# Designing a minibinder for N-formylglutamate amidohydrolase

The target is a bacterial N-formylglutamate amidohydrolase.

Target sequence: MREPSAQQSTSDEPFLGPDEPAPVEVVNEGGTSRYVLVCEHASNRLPRRVGDLGLTAAELERHIAWDLGAAQLARALGERLDAPLFMTNYSRLVIDCNRPRHSPTSIVEVSESTDIPGNVGLPEGERAARWRALFEPFRDAVTQHLDRRQAEGRPTAVIGVHSFTPVFLGIARRWQCAVLSLGAREFAQGLIERLREEVPEVGDNEPYQPTLDGDHTVPYFGDARGLPAVLFEIRQDLLADSAGIAEWSERLARVLG

Starting binder sequence: MREKLLRELNEMQERYSKLFAEAPNKAEYRKLLKQAMRDFVKFVADVKKRVKDPEERQAILEELLEVFRAYYNANFWKLKNM

Predicted starting complex, target first:
């Protein structure tokens, strides 16, 4: 009974209202594919509780708030593969579901060169509220699905579906796509080799390598469970319309095999 | 020109390293990280004006970004451990 009071209490209101979307959308959970898809930067939606984070509508449409085209790509890929898909329904600016809880980039105060005023000096209780309302449901939904697959002895690989801005910090990116991995190097290298047969510039862990303490999806859902895991990163201009979504979903389905 | 621009980036990073060492608290350290990022963006704009050949310009910018990102991430991890 020591310390019964909550020192971190910031509000007794639920973080999400009953009329707000659930934190995670699950699509085709019964799918037969060996691939399980996650798209944790799928939406730029902000919960009412955080207001506009001090951002304009134009800023919220930018790549800092979400991965443009990634949700559409993830859905199309999932349909082609008959794969389960788990997507987040709220912006990575509120809490990034691809970052560990204690990471300084879990709730960023600056993205690229844009200040995020609503995240500056955030009280620990509010950080915890975002974690419980958004991160935990996403993590748990994917974890429960992976646990069931393991119990059933199903072969499984985890595929993150992401997109990236064609220009970052004023610098053009020549890659059309990249494959990011940690422990699943042979799996990733095979994917990269097949992609390079179709696309001239494919990044291999560029611009960075995922790490155990800096990333969530690949290490947590993949390496920690002994499962292959990668993130696909597609350049956003290539996903700007339905033709691009169709082309890349077909390409990735073929490359995955 | 490449060597000159890399030297200029190194000088900027050395100035920030001194400021980081003198930062009195986590809030000031975070402010310095934001300032360093903004100064890098200004430096990128300057490089675009100074290097005319598009292929040379792109190669230099990619190298400068690689160097700065490593520097920024190292200091970001120091902030994490404060």
């Amino acid at each position: 009974m020591r310390e019964p009071s909550a020192q971190q209490s910031t509000s007794d209101e639920p973080f999400l209202g009953p009329d707000e979307p659930a934190p995670v959308e699950v699509v085709n959970e019964g799918g037969t594919s060996r691939y399980v898809l996650v798209c944790e930067h799928a939406s730029n939606r902000l919960p009412r509780r955080v207001g506009d984070l001090g951002l304009t509508a134009a800023e919220l449409e930018r790549h800092i708030a979400w991965d443009l085209g990634a949700a559409q790509l993830a859905r199309a890929l999932g349909e082609r593969l008959d794969a389960p898909l788990f997507m987040t329904n709220y912006s990575r600016l509120v809490i990034d579901c691809n970052r560990p809880r204690h990471s300084p980039t879990s709730i960023v105060e600056v993205s690229e060169s844009t200040d995020i005023p609503g995240n500056v000096g955030l009280p620990e209780g509010e950080r915890a509220a975002r974690w419980r309302a958004l991160f935990e449901p996403f993590r748990d939904a994917v974890t429960q699905h992976l646990d069931r697959r393991q119990a059933e002895g199903r072969p499984t690989a985890v595929i993150g579906v992401h997109s990236f801005t064609p220009v970052f910090l004023g610098i053009a990116r020549r890659w059309q796509c990249a494959v990011l991995s940690l422990g699943a190097r042979e799996f990733a290298q095979g994917l990269i080799e097949r992609l390079r047969e179709e696309v001239p510039e494919v990044g291999d862990n560029e611009p960075y390598q995922p790490t155990l303490d800096g990333d969530h999806t690949v290490p947590y859902f993949g390496d920690a469970r002994g499962l292959p895991a990668v993130l696909f990163e597609i350049r956003q201009d290539l996903l700007a319309d339905s033709a691009g979504i169709a082309e890349w979903s077909e390409r990735l389905a073929r490359v995955l095999g | 020109m490449r060597e000159k621009l890399l030297r200029e980036l190194n000088e900027m990073q050395e100035r920030y390293s001194k400021l980081f060492a003198e930062a009195p608290n986590k809030a000031e350290y975070r402010k310095l990280l934001k300032q360093a990022m903004r100064d890098f963006v200004k430096f990128v704009a300057d490089v675009k004006k100074r290097v005319k050949d598009p292929e040379e310009r792109q190669a230099i910018l990619e190298e400068l970004l690689e160097v700065f990102r490593a520097y920024y991430n190292a200091n970001f991890w120091k902030l994490k451990n404060m």

Every structure and outcome described here is a computed prediction, and none comes from an experiment.

## Phe76Lys

How does predicted affinity change when the starting binder takes Phe76Lys, in helix 3? It rises.

Both side chains rest against the target's Pro104. With lysine, the binder's Trp77 also reaches target Ser103, and its Lys80 reaches target His102. Perhaps a flexible chain lets these neighbours settle against the loop more easily than a rigid ring does. This variant becomes the parent, the best design so far, on which the next mutation is made.

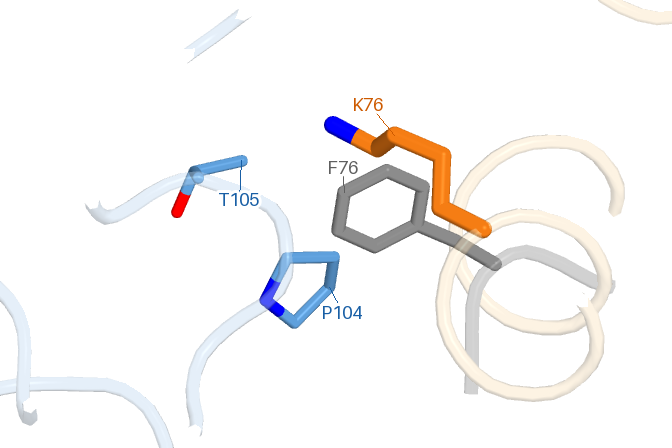
Phe76Lys beside target Pro104 and Thr105, with the old side chain in gray, the new one in orange and the target's residues in blue. Each close-up shows one of several predicted models, with close polar atoms joined by dashes; the text follows the consensus of the predictions, so the two can differ.

## Lys49Glu

Imagine a binder that differs from the parent only by Lys49Glu, in helix 2. How would its affinity compare? It is predicted to be roughly unchanged.

Neither residue keeps up a contact with the target, which may be why reversing the charge matters little. Elsewhere, binder Glu62 gains packing against target Arg174, while binder Arg30, Lys76 and Lys80 lose some of theirs. The parent keeps Lys49.

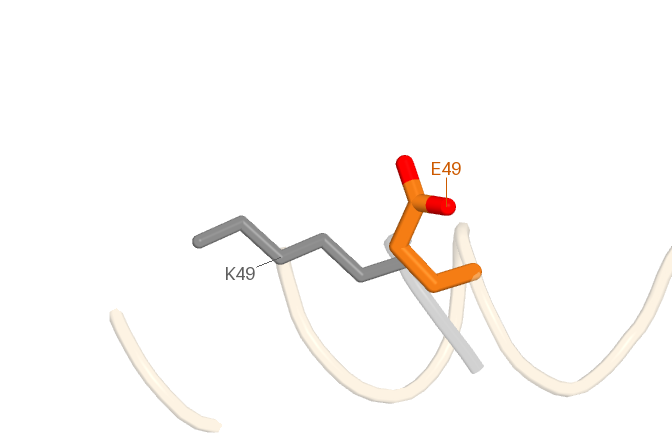
Lys49Glu, with no target residue near enough to draw.

## Met37Val

Is Met37Val, in helix 2, likely to hurt the interaction? No, it is predicted to help.

Methionine lies against the target's Leu169, whereas the shorter, branched valine meets target Glu112. A compact side chain may let the helix sit more comfortably, though the change of partner does not itself explain the gain. Val37 is carried forward.

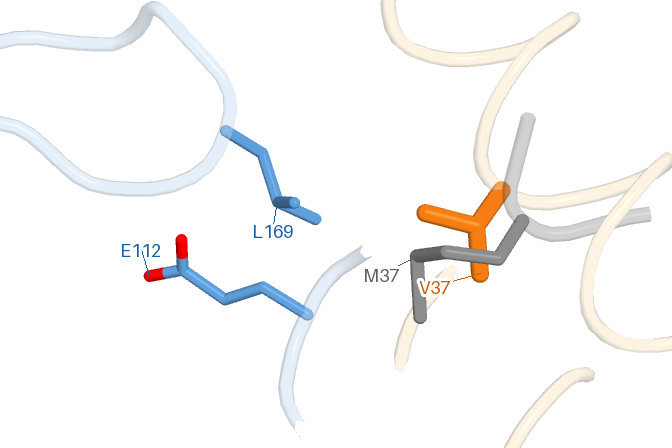
Met37Val with target Glu112 and Leu169.

## Gln58Asn

Does Gln58Asn, in helix 3, give better affinity than the parent has? No, predicted affinity is far poorer.

Glutamine hydrogen-bonds to the backbone of target Ala172 and leans on target Arg174. Asparagine has the same amide on a chain one carbon shorter, so it may fall short of that backbone. The variant cannot be placed reliably on the target, which leaves this explanation tentative. Gln58 stays.

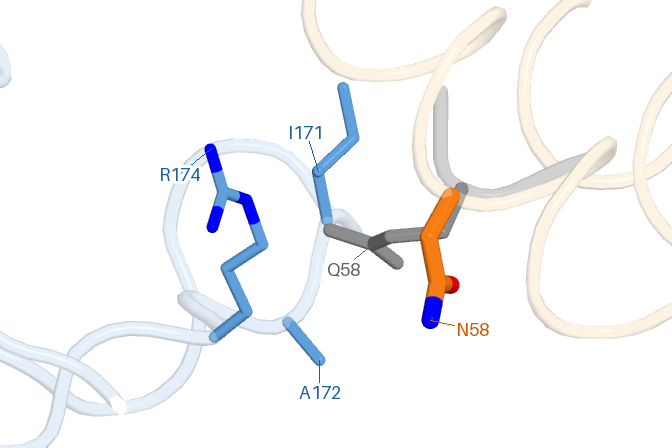
Gln58Asn with target Ile171, Ala172 and Arg174.

## Glu62Trp

Does Glu62Trp, in helix 3, favour binding or disfavour it? In the prediction, it strongly disfavours it.

Glutamate forms a salt bridge with the target's Arg174. Tryptophan lies against that arginine and hydrogen-bonds to the backbone of target Ala172, but it has no negative charge to offer. Binder Val44 also loses touch with target Gly170. The new contacts apparently cannot repay these losses, and the parent retains Glu62.

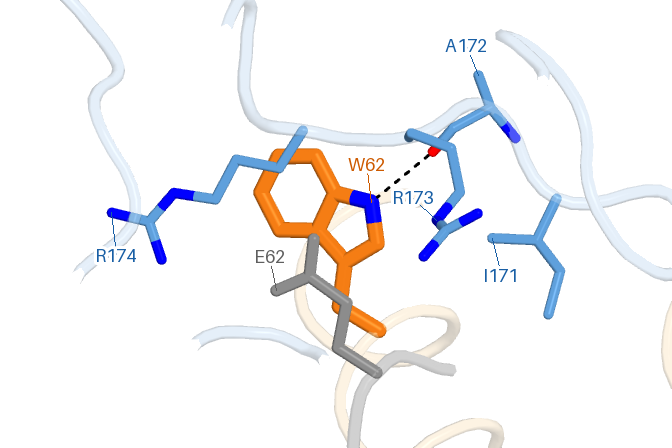
Glu62Trp beside the target stretch from Ile171 to Arg174.

## Val44Thr

Would a variant with Val44Thr, in helix 2, outcompete the parent for the target? No, it is expected to lose by a wide margin.

Valine nestles against target Gly170 and Ile171. Threonine has nearly the same shape but replaces a methyl with a hydroxyl, which is costly to bury without a hydrogen-bond partner. That is a plausible cause, although the variant yields no trustworthy bound structure to inspect. Val44 remains.

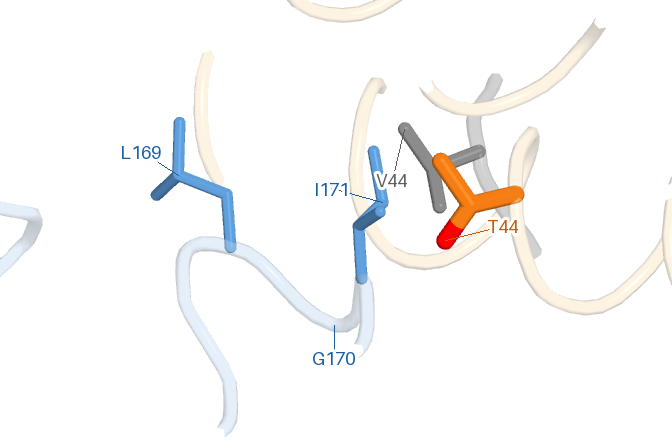
Val44Thr with target Leu169, Gly170 and Ile171.

## Pro54Leu

What happens to predicted affinity with Pro54Leu, near the start of helix 3? It holds steady.

Proline restricts the backbone far more than leucine does, but neither has a lasting contact with the target here. The interface seems indifferent to the exchange, and this step leaves the parent as it is.

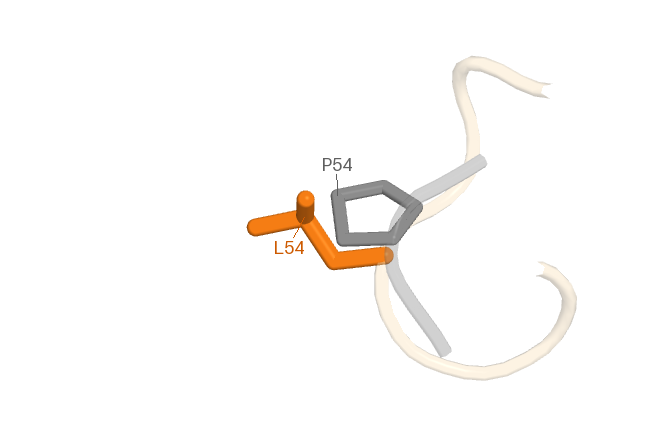
Pro54Leu, with no target residue close enough to appear.

## Leu65Phe

Suppose the only difference from the parent is Leu65Phe, in helix 3. How would affinity compare? It is predicted to be much lower.

Leucine fits against target Phe168 and Ile171. Phenylalanine touches both and adds target Leu169, yet the binder's Arg30 and Lys34 lose their packing against target Glu109 and Val110, respectively. Binder Arg69 also moves away from the like-charged target Arg173, but any relief seems insufficient. The larger ring may shift the binder at the expense of distant contacts. Leu65 is kept.

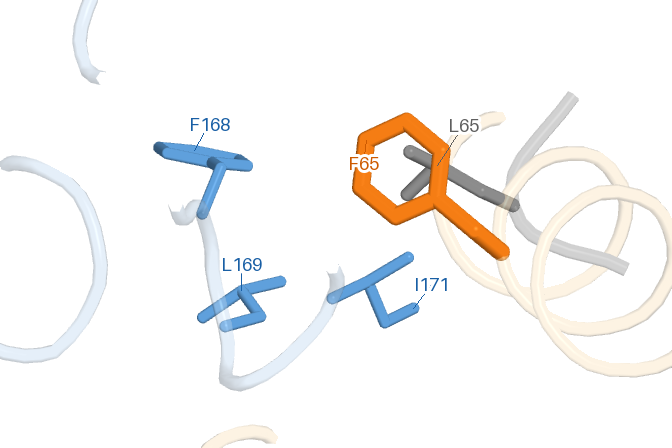
Leu65Phe with target Phe168, Leu169 and Ile171.

## Leu79Tyr

Could you say whether Leu79Tyr, late in helix 3, is likely to hurt the interaction? On the contrary, it is predicted to help a great deal.

Leucine has no consistent partner on the target. Tyrosine both lies against target Glu109 and hydrogen-bonds to it, while binder Arg30 gives up its packing on that residue. The long ring with a hydroxyl at its tip probably supplies the reach and the donor that suit a glutamate. Tyr79 joins the parent.

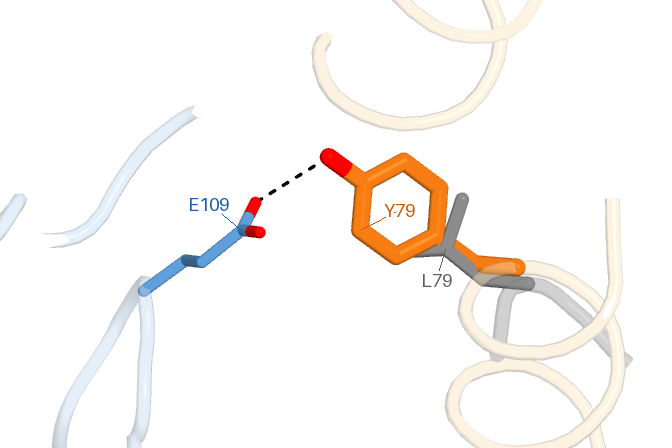
Leu79Tyr with target Glu109.

## Arg30Val

Does Arg30Val, in helix 2, improve on this new parent's affinity? No, the computed affinity is far poorer.

In the parent, arginine extends to target Val120, whereas valine only grazes target Glu109 and Val110. The mutation also removes a positive charge near Glu109, the arginine's salt-bridge partner in the starting design. Length and charge may both matter, and this step cannot separate them. Arg30 stays.

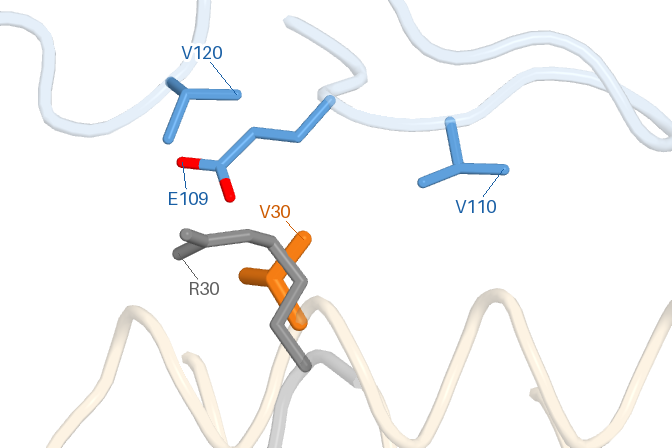
Arg30Val with target Glu109, Val110 and Val120.

## Leu61Phe

Is binding favoured or disfavoured by Leu61Phe, in helix 3? It is predicted to be heavily disfavoured.

Either residue touches target Ile171. With phenylalanine, binder Arg30, Lys34 and Val37 pick up contacts with target Val110, Ser113 and Glu112, respectively, while binder Lys76 leaves target Pro104. These changes do not readily explain so large a drop, though the ring may fit poorly beside Ile171. The parent keeps Leu61.

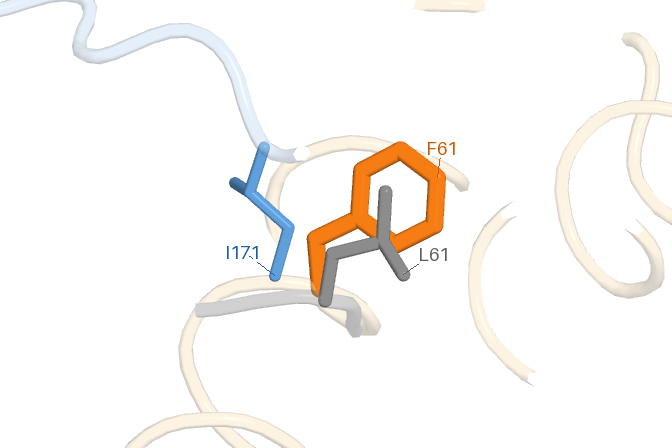
Leu61Phe with target Ile171.

## Glu66Lys

Would a variant carrying Glu66Lys, in helix 3, outcompete the parent? Yes, on predicted affinity it plausibly would.

Glutamate makes no stable contact with the target, but lysine forms a salt bridge with target Glu206. No other contact changes, so pairing opposite charges is the likeliest source of the gain. Lys66 is carried forward.

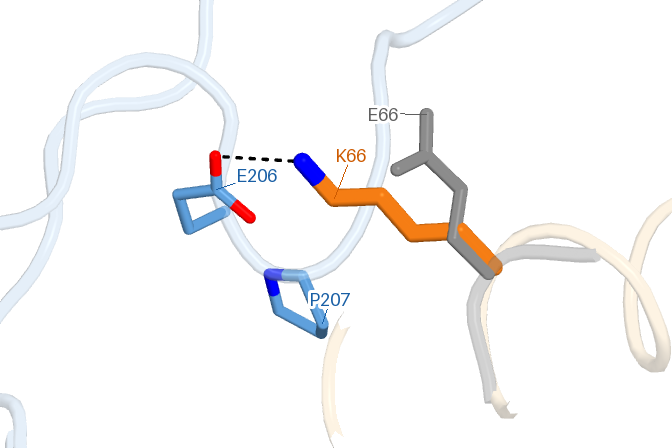
Glu66Lys with target Glu206 and Pro207.

## Lys80Gly

How does predicted affinity respond to Lys80Gly, near the end of helix 3? It stays about level.

Lysine rests on target Pro104 but sits near target Arg127, another positive charge. Glycine merely brushes Pro104, and binder Lys76 and Trp77 lose contact with target Pro104 and His102, respectively. Meanwhile, binder Lys26 replaces Arg30 in the salt bridge to target Glu109, and helix 2 gains packing against target Val110 and Ser113. The gains and losses may cancel. Lys80 remains.

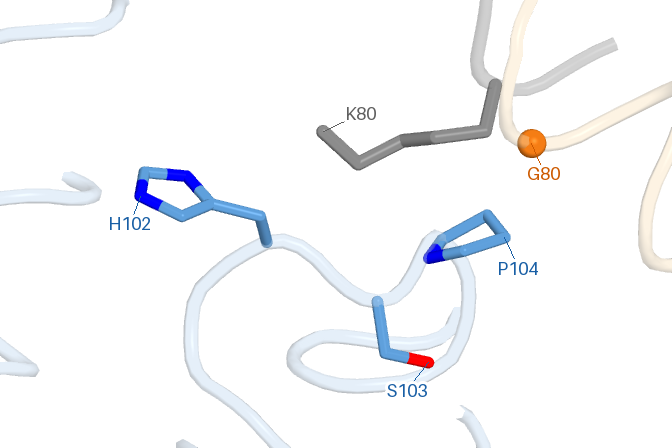
Lys80Gly with target His102, Ser103 and Pro104.

## Tyr72Phe

Picture the parent with just Tyr72Phe added, in helix 3. How would the two compare? Their modelled affinities are much alike.

Tyrosine only skims target Val110, and phenylalanine has no persistent contact at all. The hydroxyl therefore seems to contribute little at this position. The parent retains Tyr72.

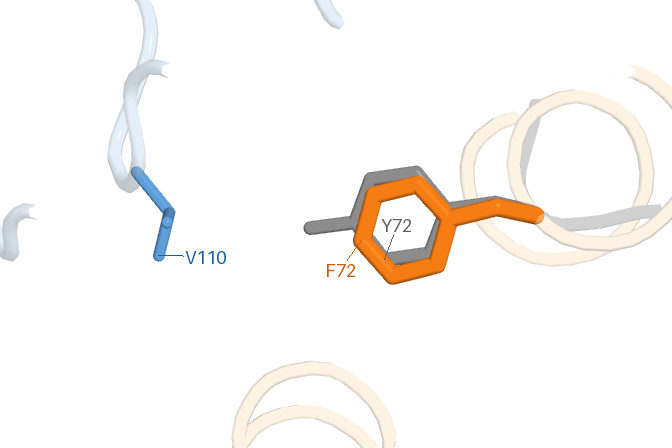
Tyr72Phe with target Val110.

## Lys76Met

Should we expect Lys76Met, in helix 3, to hurt the interaction? No, predicted binding is about the same.

Methionine sits against target Pro104 just as lysine does. Since it is uncharged, the earlier gain over phenylalanine probably owes more to a slender, flexible chain than to positive charge, though the two comparisons use different parents. Lys76 stays.

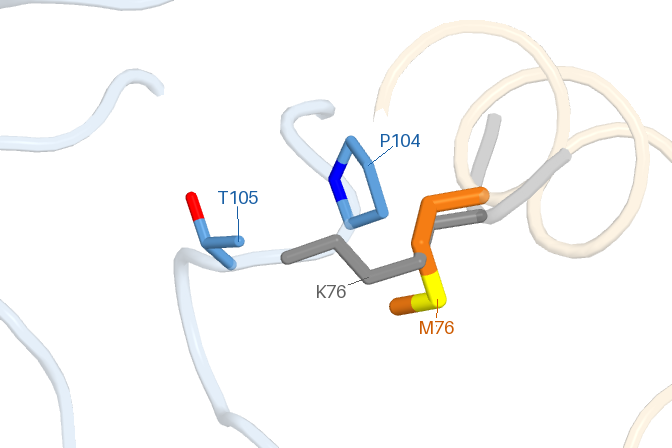
Lys76Met with target Pro104 and Thr105.

## Lys80Tyr

Does Lys80Tyr, in helix 3, give higher affinity than the parent has? No, the two are predicted to be about equal.

Tyrosine keeps the contact with target Pro104, adds target His102 and removes the positive charge near target Arg127. However, binder Lys76 loses its contact with Pro104, and binder Trp77 its contact with His102. The ring appears to take over work its neighbours already do, and the parent is unchanged.

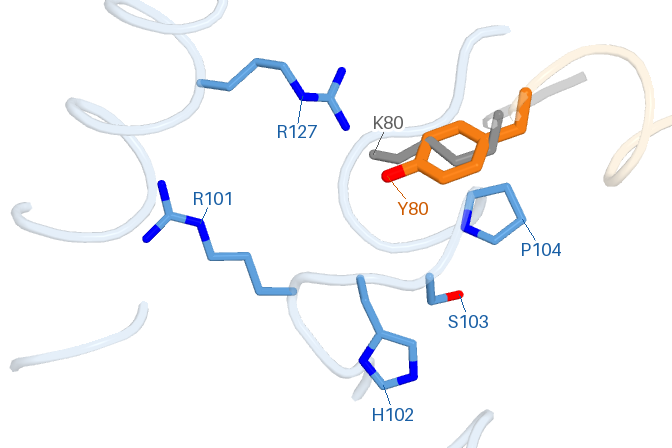
Lys80Tyr with target residues including His102, Pro104 and Arg127.

## Met37Val+Glu66Lys+Phe76Lys+Leu79Tyr

The best design overall carries these four mutations. Its predicted binding is far better than that of the start, and its interface is modelled with confidence.

Final binder sequence: MREKLLRELNEMQERYSKLFAEAPNKAEYRKLLKQAVRDFVKFVADVKKRVKDPEERQAILEELLKVFRAYYNANKWKYKNM

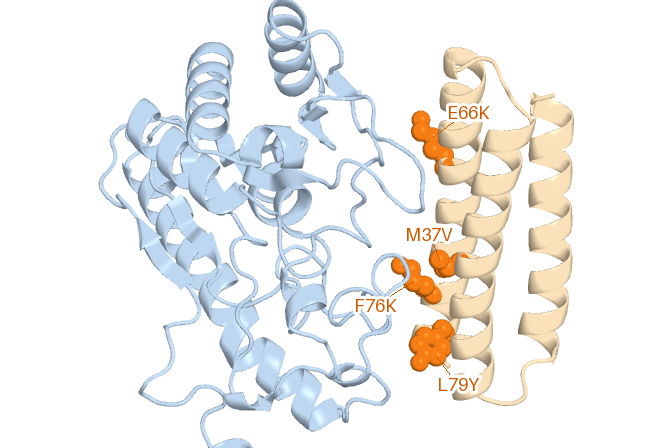
The whole final complex, with the target in pale blue, the binder in pale orange and the side chains of Met37Val+Glu66Lys+Phe76Lys+Leu79Tyr as orange spheres.

## What does this target want from a binder?

Along the target loop from Phe168 to Arg174, the predictions favour closely fitted nonpolar side chains flanked by polar anchors. The binder's Val44, Leu61 and Leu65 gather around target Ile171 and do best as they are, aliphatic and modest in size. Binder position 58 favours glutamine's reach to the backbone of target Ala172, and position 62 an acid facing target Arg174. Binder Phe40, Val41 and Lys48 also touch this loop, but no step tests them.

Around target Glu109, the predictions favour a long, positive arginine at binder position 30 and a hydrogen-bonding tyrosine at 79, with a compact valine at 37. They also prefer lysine at binder position 66, opposite target Glu206, and a flexible lysine or methionine at 76, against target Pro104. Binder positions 49, 54, 72 and 80 tolerate the mutations tried.

The predictions argue against aromatic rings at binder positions 61, 62 and 65, a hydroxyl at 44, and shorter side chains at 30 and 58. An added contact alone is a poor guide, since the clearest predicted gains in contact come where an idle position finds a chemically complementary partner.